# Mutational analysis of a minibinder against the phosphatase KdsC

Target, 3-deoxy-D-manno-octulosonate 8-phosphate phosphatase KdsC from Gammaproteobacteria: MDAGDAALLRRAAGTRLLVLDVDGVLTDGRLLYADDGSETKAFHVRDGHGIKLLLAAGIEIAAISGRRSAAVDRRLAELGVRHALTGREDKLAALGELLQQLALGDPKAIACVGDDLPDLEIMEPAGLGIAVADAHPEVLRRADYRCRLPGGQGAVREVCDLLLAARREARR

Starting minibinder, 83 residues: MDKEFEEAIKEAERMLEKVGSKKDIERLFRAEAKFAKRLKSEKGRRNYKYLRKLVEAARKGGSGFKVLKALARFFLARLRELI

Predicted structure:
């Protein structure tokens, strides 16, 4: 459905929850380890602004990550993202917890952004599966929408702008 | 459209709302497993594989009943969309 602009906009306009991977989506996927064992992450400020705009529009945002990171916790908290499911090896179980907590049962209400094979199990059930520009080839092939921008370099902002634009179009 | 499969999913959705345990969820999905070979869409078949993972989680005692029920509802709705 990535080529059908009208169908894409209708799908995007119905989104009530945006589910994000962290590494490779909010970041560029690199892990930065120091000799002292510390770990850092780089986030894009434009992604953060897009996230704040979506939250202000009433669209919920959640992050599901296989890793634990204090940097991620701090970033999500400062952005107001209340649904952080980190350290989660089983992304389907994490999605189930989120759906139960939010009382969401309609796949059409969910958009999911991923970059690698582990994300497919939550992207494909979602009503709108989205791949960042530098995602794994199989993730790109199965996505409903392919970002122009890579993970950690504005892809999430691109998604936020898409969802907001789609809501404005549906209101015309 | 495969009307027989669509009706089976709608029936599963109705029955799911009446279940009270993880064992009931497992039993419900075992009754639907025989339709897997009749799924014509590759996306539908892949989503059915994820539903089978739910059955295994229920058997192994992973996620709790309410979480599995929410996820099962979500997947049945997704499969109905993909028919």
């Amino acid at each position: 459905m990535d080529a059908g602009d009208a169908a894409l906009l209708r799908r995007a306009a119905g989104t009530r929850l945006l589910v994000l991977d962290v590494d490779g989506v909010l970041t560029d996927g690199r892990l930065l380890y120091a000799d002292d064992g510390s770990e850092t992450k780089a986030f894009h400020v434009r992604d953060g602004h897009g996230i704040k705009l979506l939250l202000a529009a009433g669209i919920e945002i959640a992050a599901i990550s296989g890793r634990r990171s204090a940097a991620v916790d701090r970033r999500l908290a400062e952005l107001g993202v209340r649904h952080a499911l980190t350290g989660r090896e089983d992304k389907l179980a994490a999605l189930g917890e989120l759906l139960q907590q939010l009382a969401l049962g309609d796949p059409k209400a969910i958009a999911c952004v991923g970059d690698d094979l582990p994300d497919l199990e939550i992207m494909e059930p979602a009503g709108l599966g989205i791949a960042v520009a530098d995602a794994h080839p199989e993730v790109l092939r199965r996505a409903d929408y392919r970002c122009r921008l890579p993970g950690g370099q504005g892809a999430v902002r691109e998604v936020c702008d898409l969802l907001l634009a789609a809501r404005r179009e549906a209101r015309r | 459209m495969d009307k027989e499969f669509e009706e089976a999913i709608k029936e599963a959705e109705r029955m799911l709302e009446k279940v009270g345990s993880k064992k009931d969820i497992e039993r419900l999905f075992r009754a639907e497993a025989k339709f897997a070979k009749r799924l014509k869409s590759e996306k539908g078949r892949r989503n059915y594989k994820y539903l089978r993972k739910l059955v295994e989680a229920a058997r192994k005692g992973g996620s709790g009943f309410k979480v599995l029920k929410a996820l099962a509802r979500f997947f049945l709705a997704r499969l109905r969309e993909l028919i």

The site centred on a nonpolar patch formed by target L92, L95, G96, L99, P107, I110 and P125, bordered by charged target residues including E121, E124, R141 and R142. Binder helix 4 lay across the patch, and helix 3 faced the charged border.

All structures and outcomes here came from computation rather than measurement. Each design was compared with the baseline, the best binder up to that point. Mutated residues always belonged to the binder.

## 1. F74->A

Binder F74 rested against target L99, D106, P107, I110 and P125. Introducing F74->A was predicted to make binding far weaker. The variant could not be placed reliably on the target, plausibly because a methyl group left the space of the phenyl ring unfilled.

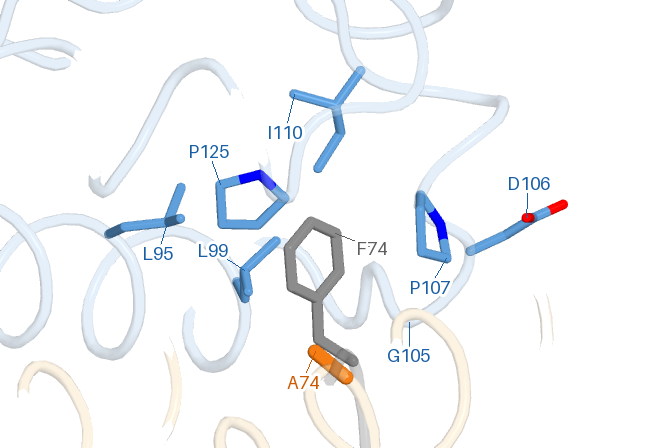
F74->A overlaid on the baseline pose, with the old side chain gray, the new one orange, and target residues including L99, P107, I110 and P125 blue. Each close-up shows one of several predicted models, with close polar atoms joined by dashes; the text goes by what most predictions agree on, which may be fewer bonds.

## 2. N47->S + A70->P + F74->L

Binder N47 grazed target E124 and P125, A70 met target L99 and Q100, and F74 occupied the nonpolar patch. The computed result suggested no real difference in affinity, and the mutations were not kept.

S47 made no lasting contact and P70 met target G96, while L74 retained the ring's partners and added target G105. Leucine therefore appeared a workable hydrophobic substitute, at least in this combination.

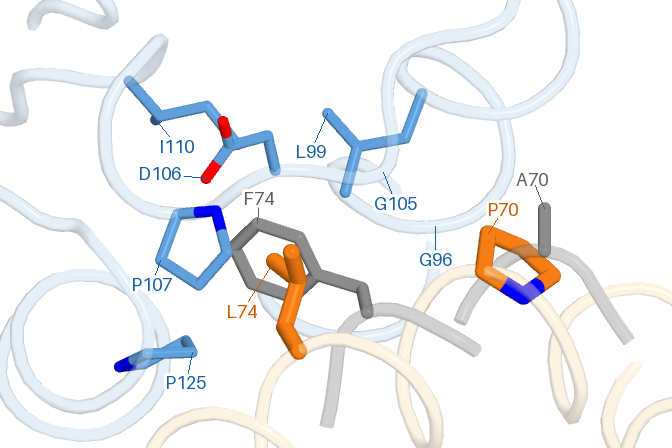
F74->L and A70->P, with target residues including G96, L99, P107 and P125.

## 3. R46->W + A70->Q + E81->Y

Binder R46 formed a salt bridge with target E124 near target R142, A70 touched target L99 and Q100, and E81 lay against target K108. With all three mutations, the complex was expected to be less stable.

W46 contacted target L120, E124 and R142, Q70 hydrogen-bonded to the target L104 backbone, and Y81 met target P107 and K108. Target E124, however, lost both the salt bridge and its hydrogen bond from binder Y50. These losses may have outweighed the gains, although no single mutation could be blamed.

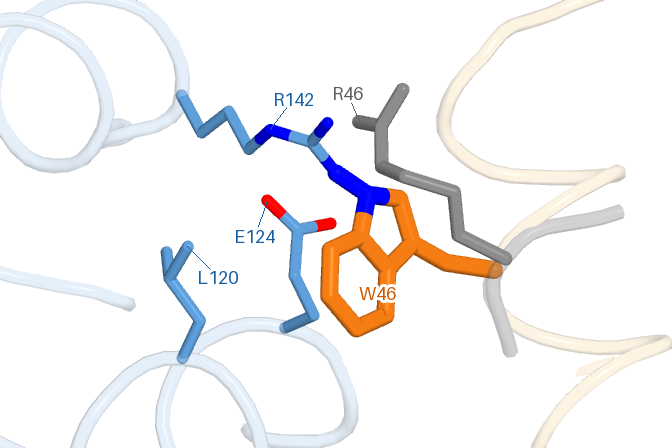
R46->W, with target L120, E124 and R142.

## 4. E7->K + N47->L + S63->P

Binder E7, in helix 1, had no persistent target partner. N47 brushed target E124 and P125, and loop residue S63 brushed target A93. Adding these mutations was predicted to tighten binding, and all three entered the baseline.

L47 now packed against target E124 and P125, whereas K7 and P63 made no regular contact. Leucine may have covered the edge of the patch better, and proline may have stiffened the loop, but their contributions were not separated.

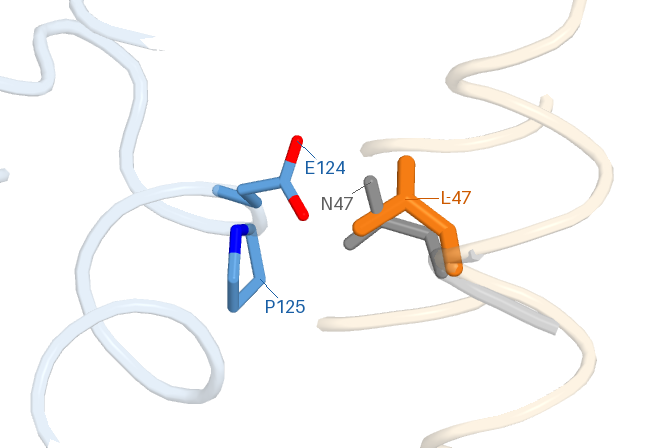
N47->L, with target E124 and P125.

## 5. F74->Q

Binder F74 still sat among target L99, D106, P107, I110 and P125. The prediction for F74->Q pointed to a large loss in affinity.

The binder shifted, and Q74 touched target P107, K108 and P125 but neither L99 nor I110. A polar amide was probably a poor match for these aliphatic side chains.

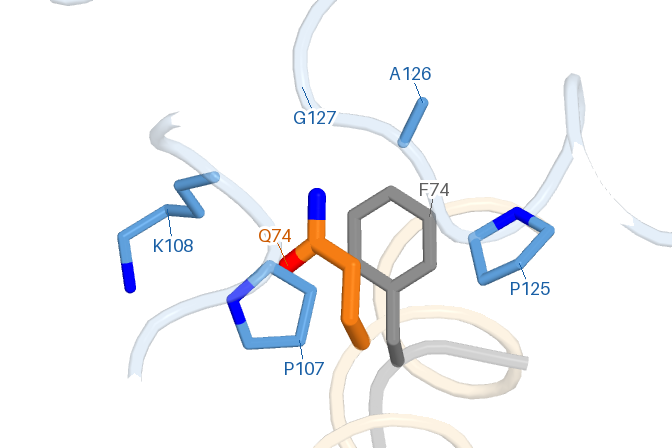
F74->Q, with the old binder overlaid on the new pose near target P107, K108 and P125.

## 6. F74->H

This mutation exchanged the phenyl ring in the nonpolar patch for imidazole. Once the binder acquired it, the modelled complex was far less stable.

H74 kept target L99, P107 and P125 and hydrogen-bonded to the P125 backbone, but lost target D106 and I110. A flat ring and a hydrogen bond apparently could not replace hydrophobic bulk.

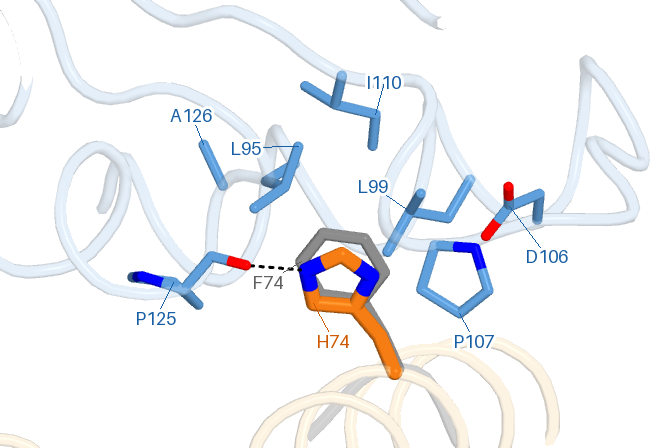
F74->H, with target residues including L99, P107, I110 and P125.

## 7. V67->Q

Binder V67, in helix 4, lay against target G96 and E97. Introducing V67->Q was expected to weaken binding.

Q67 touched the same residues, so the contacts did not explain the result. A compact nonpolar group may better suit the surface over a helical glycine.

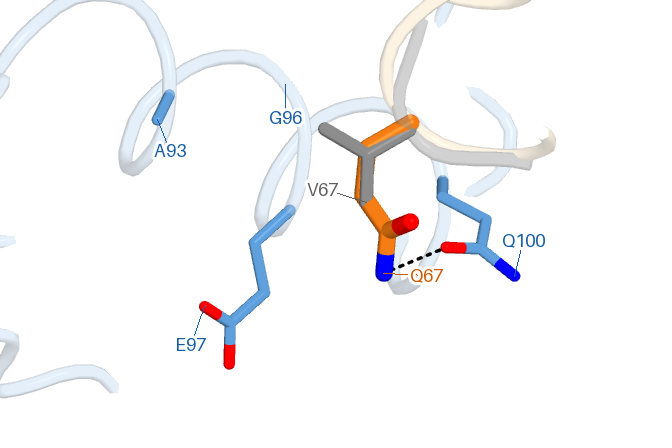
V67->Q, with target A93, G96, E97 and Q100.

## 8. E42->D + R46->F + F74->S

Binder E42 had no regular target partner, R46 paired with target E124 beside target R142, and F74 filled the patch. Together, the mutations gave a large computed loss in affinity.

The binder moved, with D42 unengaged and F46 against target L120, E124 and R142. S74 hydrogen-bonded to the target P125 backbone but lost target L99 and I110. This echoed the other polar replacements of F74, though the accompanying mutations may have contributed.

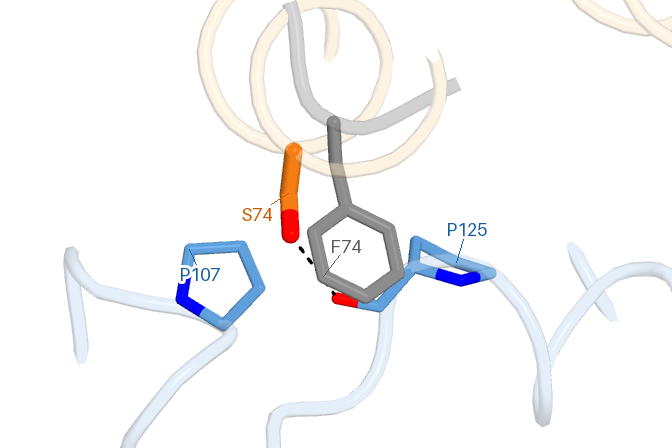
F74->S, with the old binder overlaid on the new pose near target P107 and P125.

## 9. V67->Y

Binder V67 covered target G96 and E97. With tyrosine in its place, the complex was predicted to be less stable.

Y67 also reached target A93 and Q100 and hydrogen-bonded to target E97. However, binder K66 left target Q100, and binder R78 lost its bond to the target P125 backbone. As with glutamine, a larger side chain seemed to fit less well than valine.

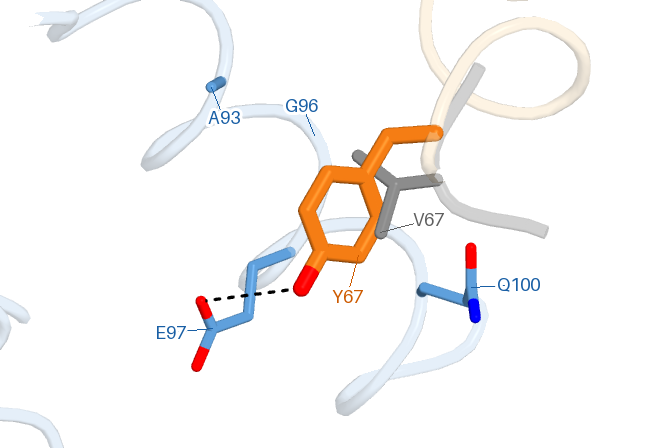
V67->Y, with target A93, G96, E97 and Q100.

## 10. R46->K

Binder R46 formed a salt bridge with target E124 while pressing against the like-charged target R142. R46->K was predicted to leave binding about the same and was not retained.

K46 made no sustained contact, but binder K49 took over both the salt bridge and the proximity to target R142, which may have preserved the balance.

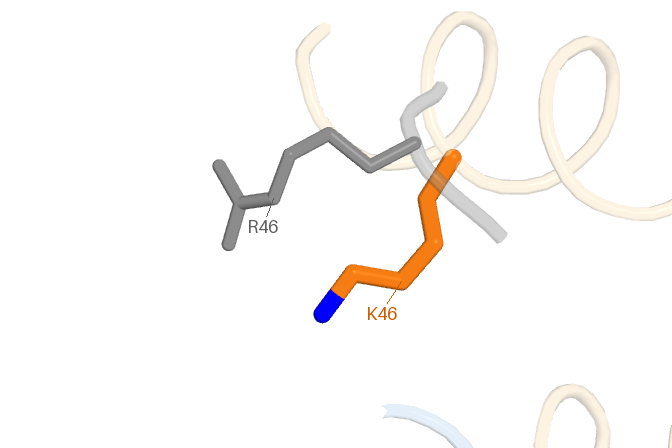
R46->K, with the old binder overlaid on the new pose and no target residue close enough to draw.

## 11. R46->K + K66->L + E81->R

Binder R46 paired with target E124, K66 touched target Q100, and E81 formed a salt bridge with target K108. The calculation indicated a large drop in affinity.

No dependable binding geometry emerged, so contacts offered no explanation. R46->K alone had been tolerated, which suggested the helix 4 mutations or the combination as the cause. Repulsion between R81 and target K108 was one possibility.

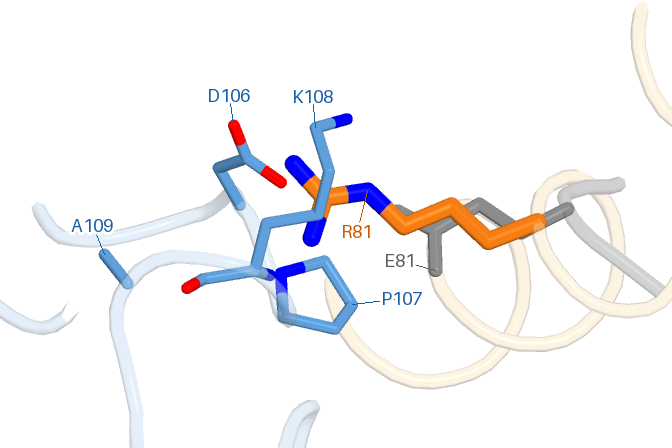
E81->R overlaid on the baseline pose, with target D106, P107, K108 and A109.

## 12. K43->S + Y50->I + L71->I

Binder K43 paired with target D144, Y50 touched target E121 and hydrogen-bonded to target E124, and L71 met target L92 and G96. Given these mutations, the complex was expected to be far less stable.

I71 kept the same partners, but S43 disengaged and I50 only grazed target E124. Loss of helix 3 contacts was a plausible cause, although the mutations were not tested separately.

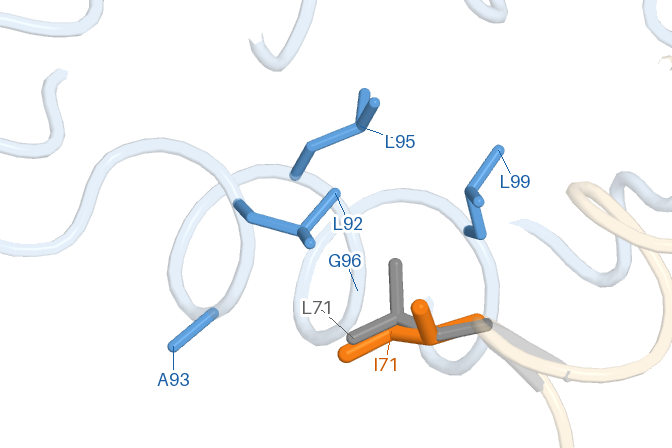
L71->I, with target L92, A93, L95, G96 and L99.

## 13. K43->I + L71->A + R78->E

Binder K43 paired with target D144, L71 covered target L92 and G96, and R78 hydrogen-bonded to the target backbone at P125 and A126. Adding these mutations was predicted to weaken binding greatly.

The resulting pose was too uncertain to interpret. Glutamate cannot donate hydrogen bonds to backbone carbonyls, alanine buries less surface, and isoleucine cannot form a salt bridge, so any of the three could have mattered.

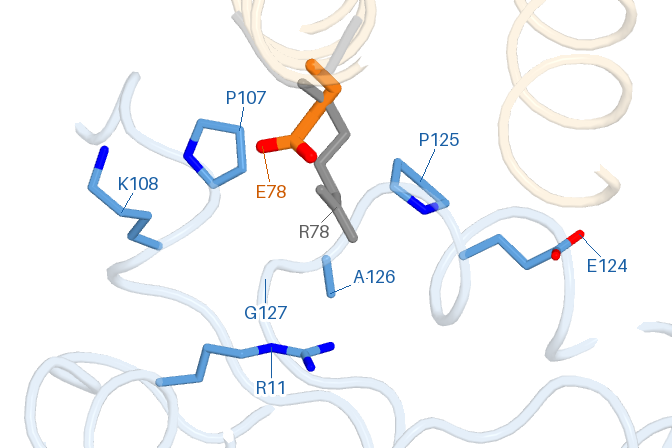
R78->E overlaid on the baseline pose, with target residues including R11, P107, P125 and A126.

## 14. K43->R + F74->W + E81->P

Binder K43 and E81 formed salt bridges with target D144 and K108, respectively, and F74 occupied the patch. The modelled effect was a large loss in affinity.

R43 kept its bridge but approached the like-charged target R11, W74 added target L95 and A126 while losing D106, and P81 lost contact. Charge repulsion, an oversized ring or a proline disturbing helix 4 could each have been responsible.

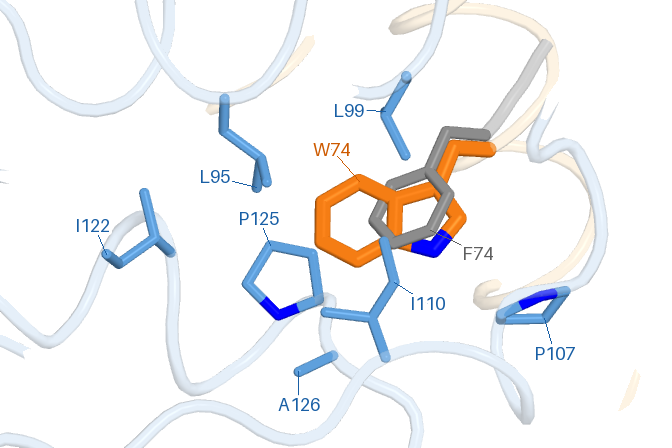
F74->W, with target residues including L95, L99, I110 and P125.

## 15. E81->N

Binder E81 paired with target K108 but also lay near the acidic target D106. With E81->N, the predicted complex was about as stable as before, and the baseline was unchanged.

N81 only skimmed target K108. The lost attraction and the relieved repulsion may have roughly cancelled.

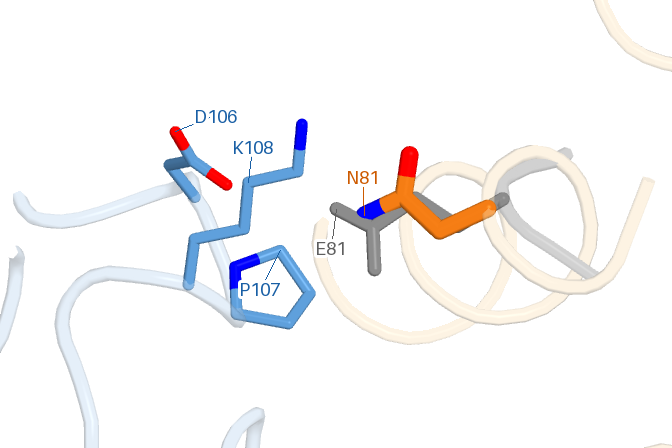
E81->N, with target D106, P107 and K108.

## 16. R46->H

Binder R46 paired with target E124 while holding its positive charge beside target R142. Introducing R46->H was expected to make binding tighter, and this design became the baseline.

H46 packed against and hydrogen-bonded to both target residues. Binder E42 gained a salt bridge with target R141, although binder K43 lost its bridge to target D144. Histidine, largely neutral and able to donate and accept hydrogen bonds, probably suited this mixed-charge surface better than arginine or lysine.

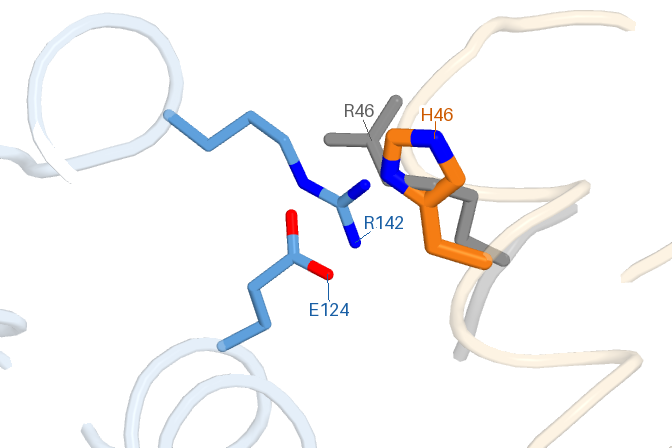
R46->H, with target E124 and R142.

## 17. G64->K

Binder G64, in the loop before helix 4, had no consistent target contact. The prediction for G64->K was a large loss in affinity.

K64 was likewise unengaged, so its contacts gave no explanation. Elsewhere, binder Y50 lost its hydrogen bond to target E124, and binder K53 its salt bridge with target D90. Glycine may have allowed a turn that positioned the two helices.

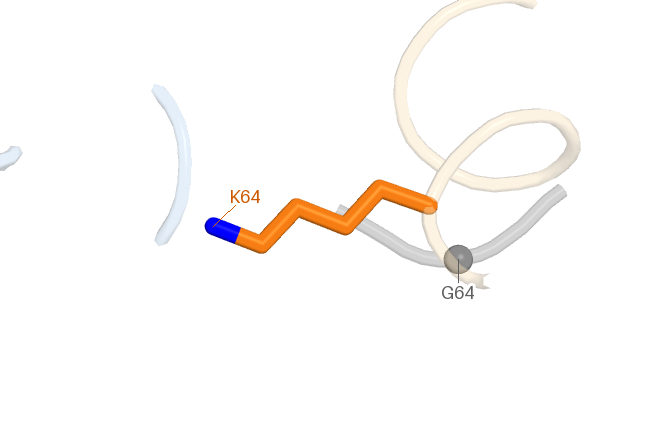
G64->K, with no target residue close enough to draw.

## Final design and preferences of the site

Design 16, carrying E7->K + R46->H + N47->L + S63->P, was the best overall. It was predicted to bind far better than the starting binder, with a confidently modelled interface.

Final sequence: MDKEFEKAIKEAERMLEKVGSKKDIERLFRAEAKFAKRLKSEKGRHLYKYLRKLVEAARKGGPGFKVLKALARFFLARLRELI

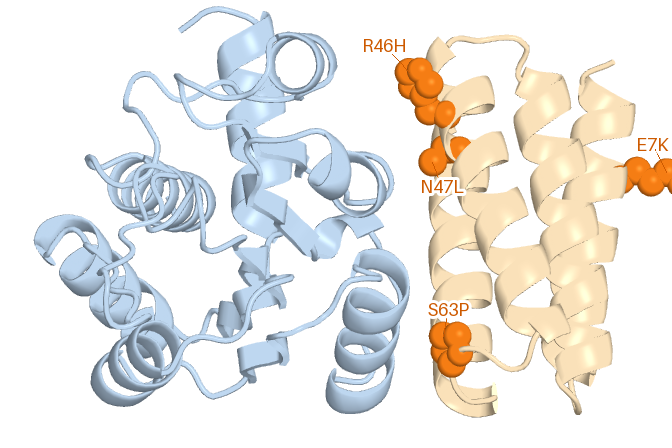
The final complex, with the target pale blue, the binder pale orange, and side chains that differ from the start as orange spheres.

On helix 4, the predictions favored a sizeable hydrophobic residue at binder position 74, facing target L99, P107, I110 and P125. Phenylalanine served, and leucine was tolerated in one combination. Compact valine was preferred at 67, over target G96. Binder L71 and F75 added nonpolar packing and R78 bonded to the target backbone, although their individual importance was not established. The salt bridge from position 81 appeared dispensable.

On helix 3, the predictions favored histidine at 46, linking target E124 and R142. The best design also had leucine at 47 against target P125, tyrosine at 50 bonded to target E124, and salt bridges from binder E42 and K53.

The predictions argued against small or polar residues at 74, larger residues at 67, and lysine in place of the loop glycine at 64. Additional contacts alone did not reliably improve predicted binding.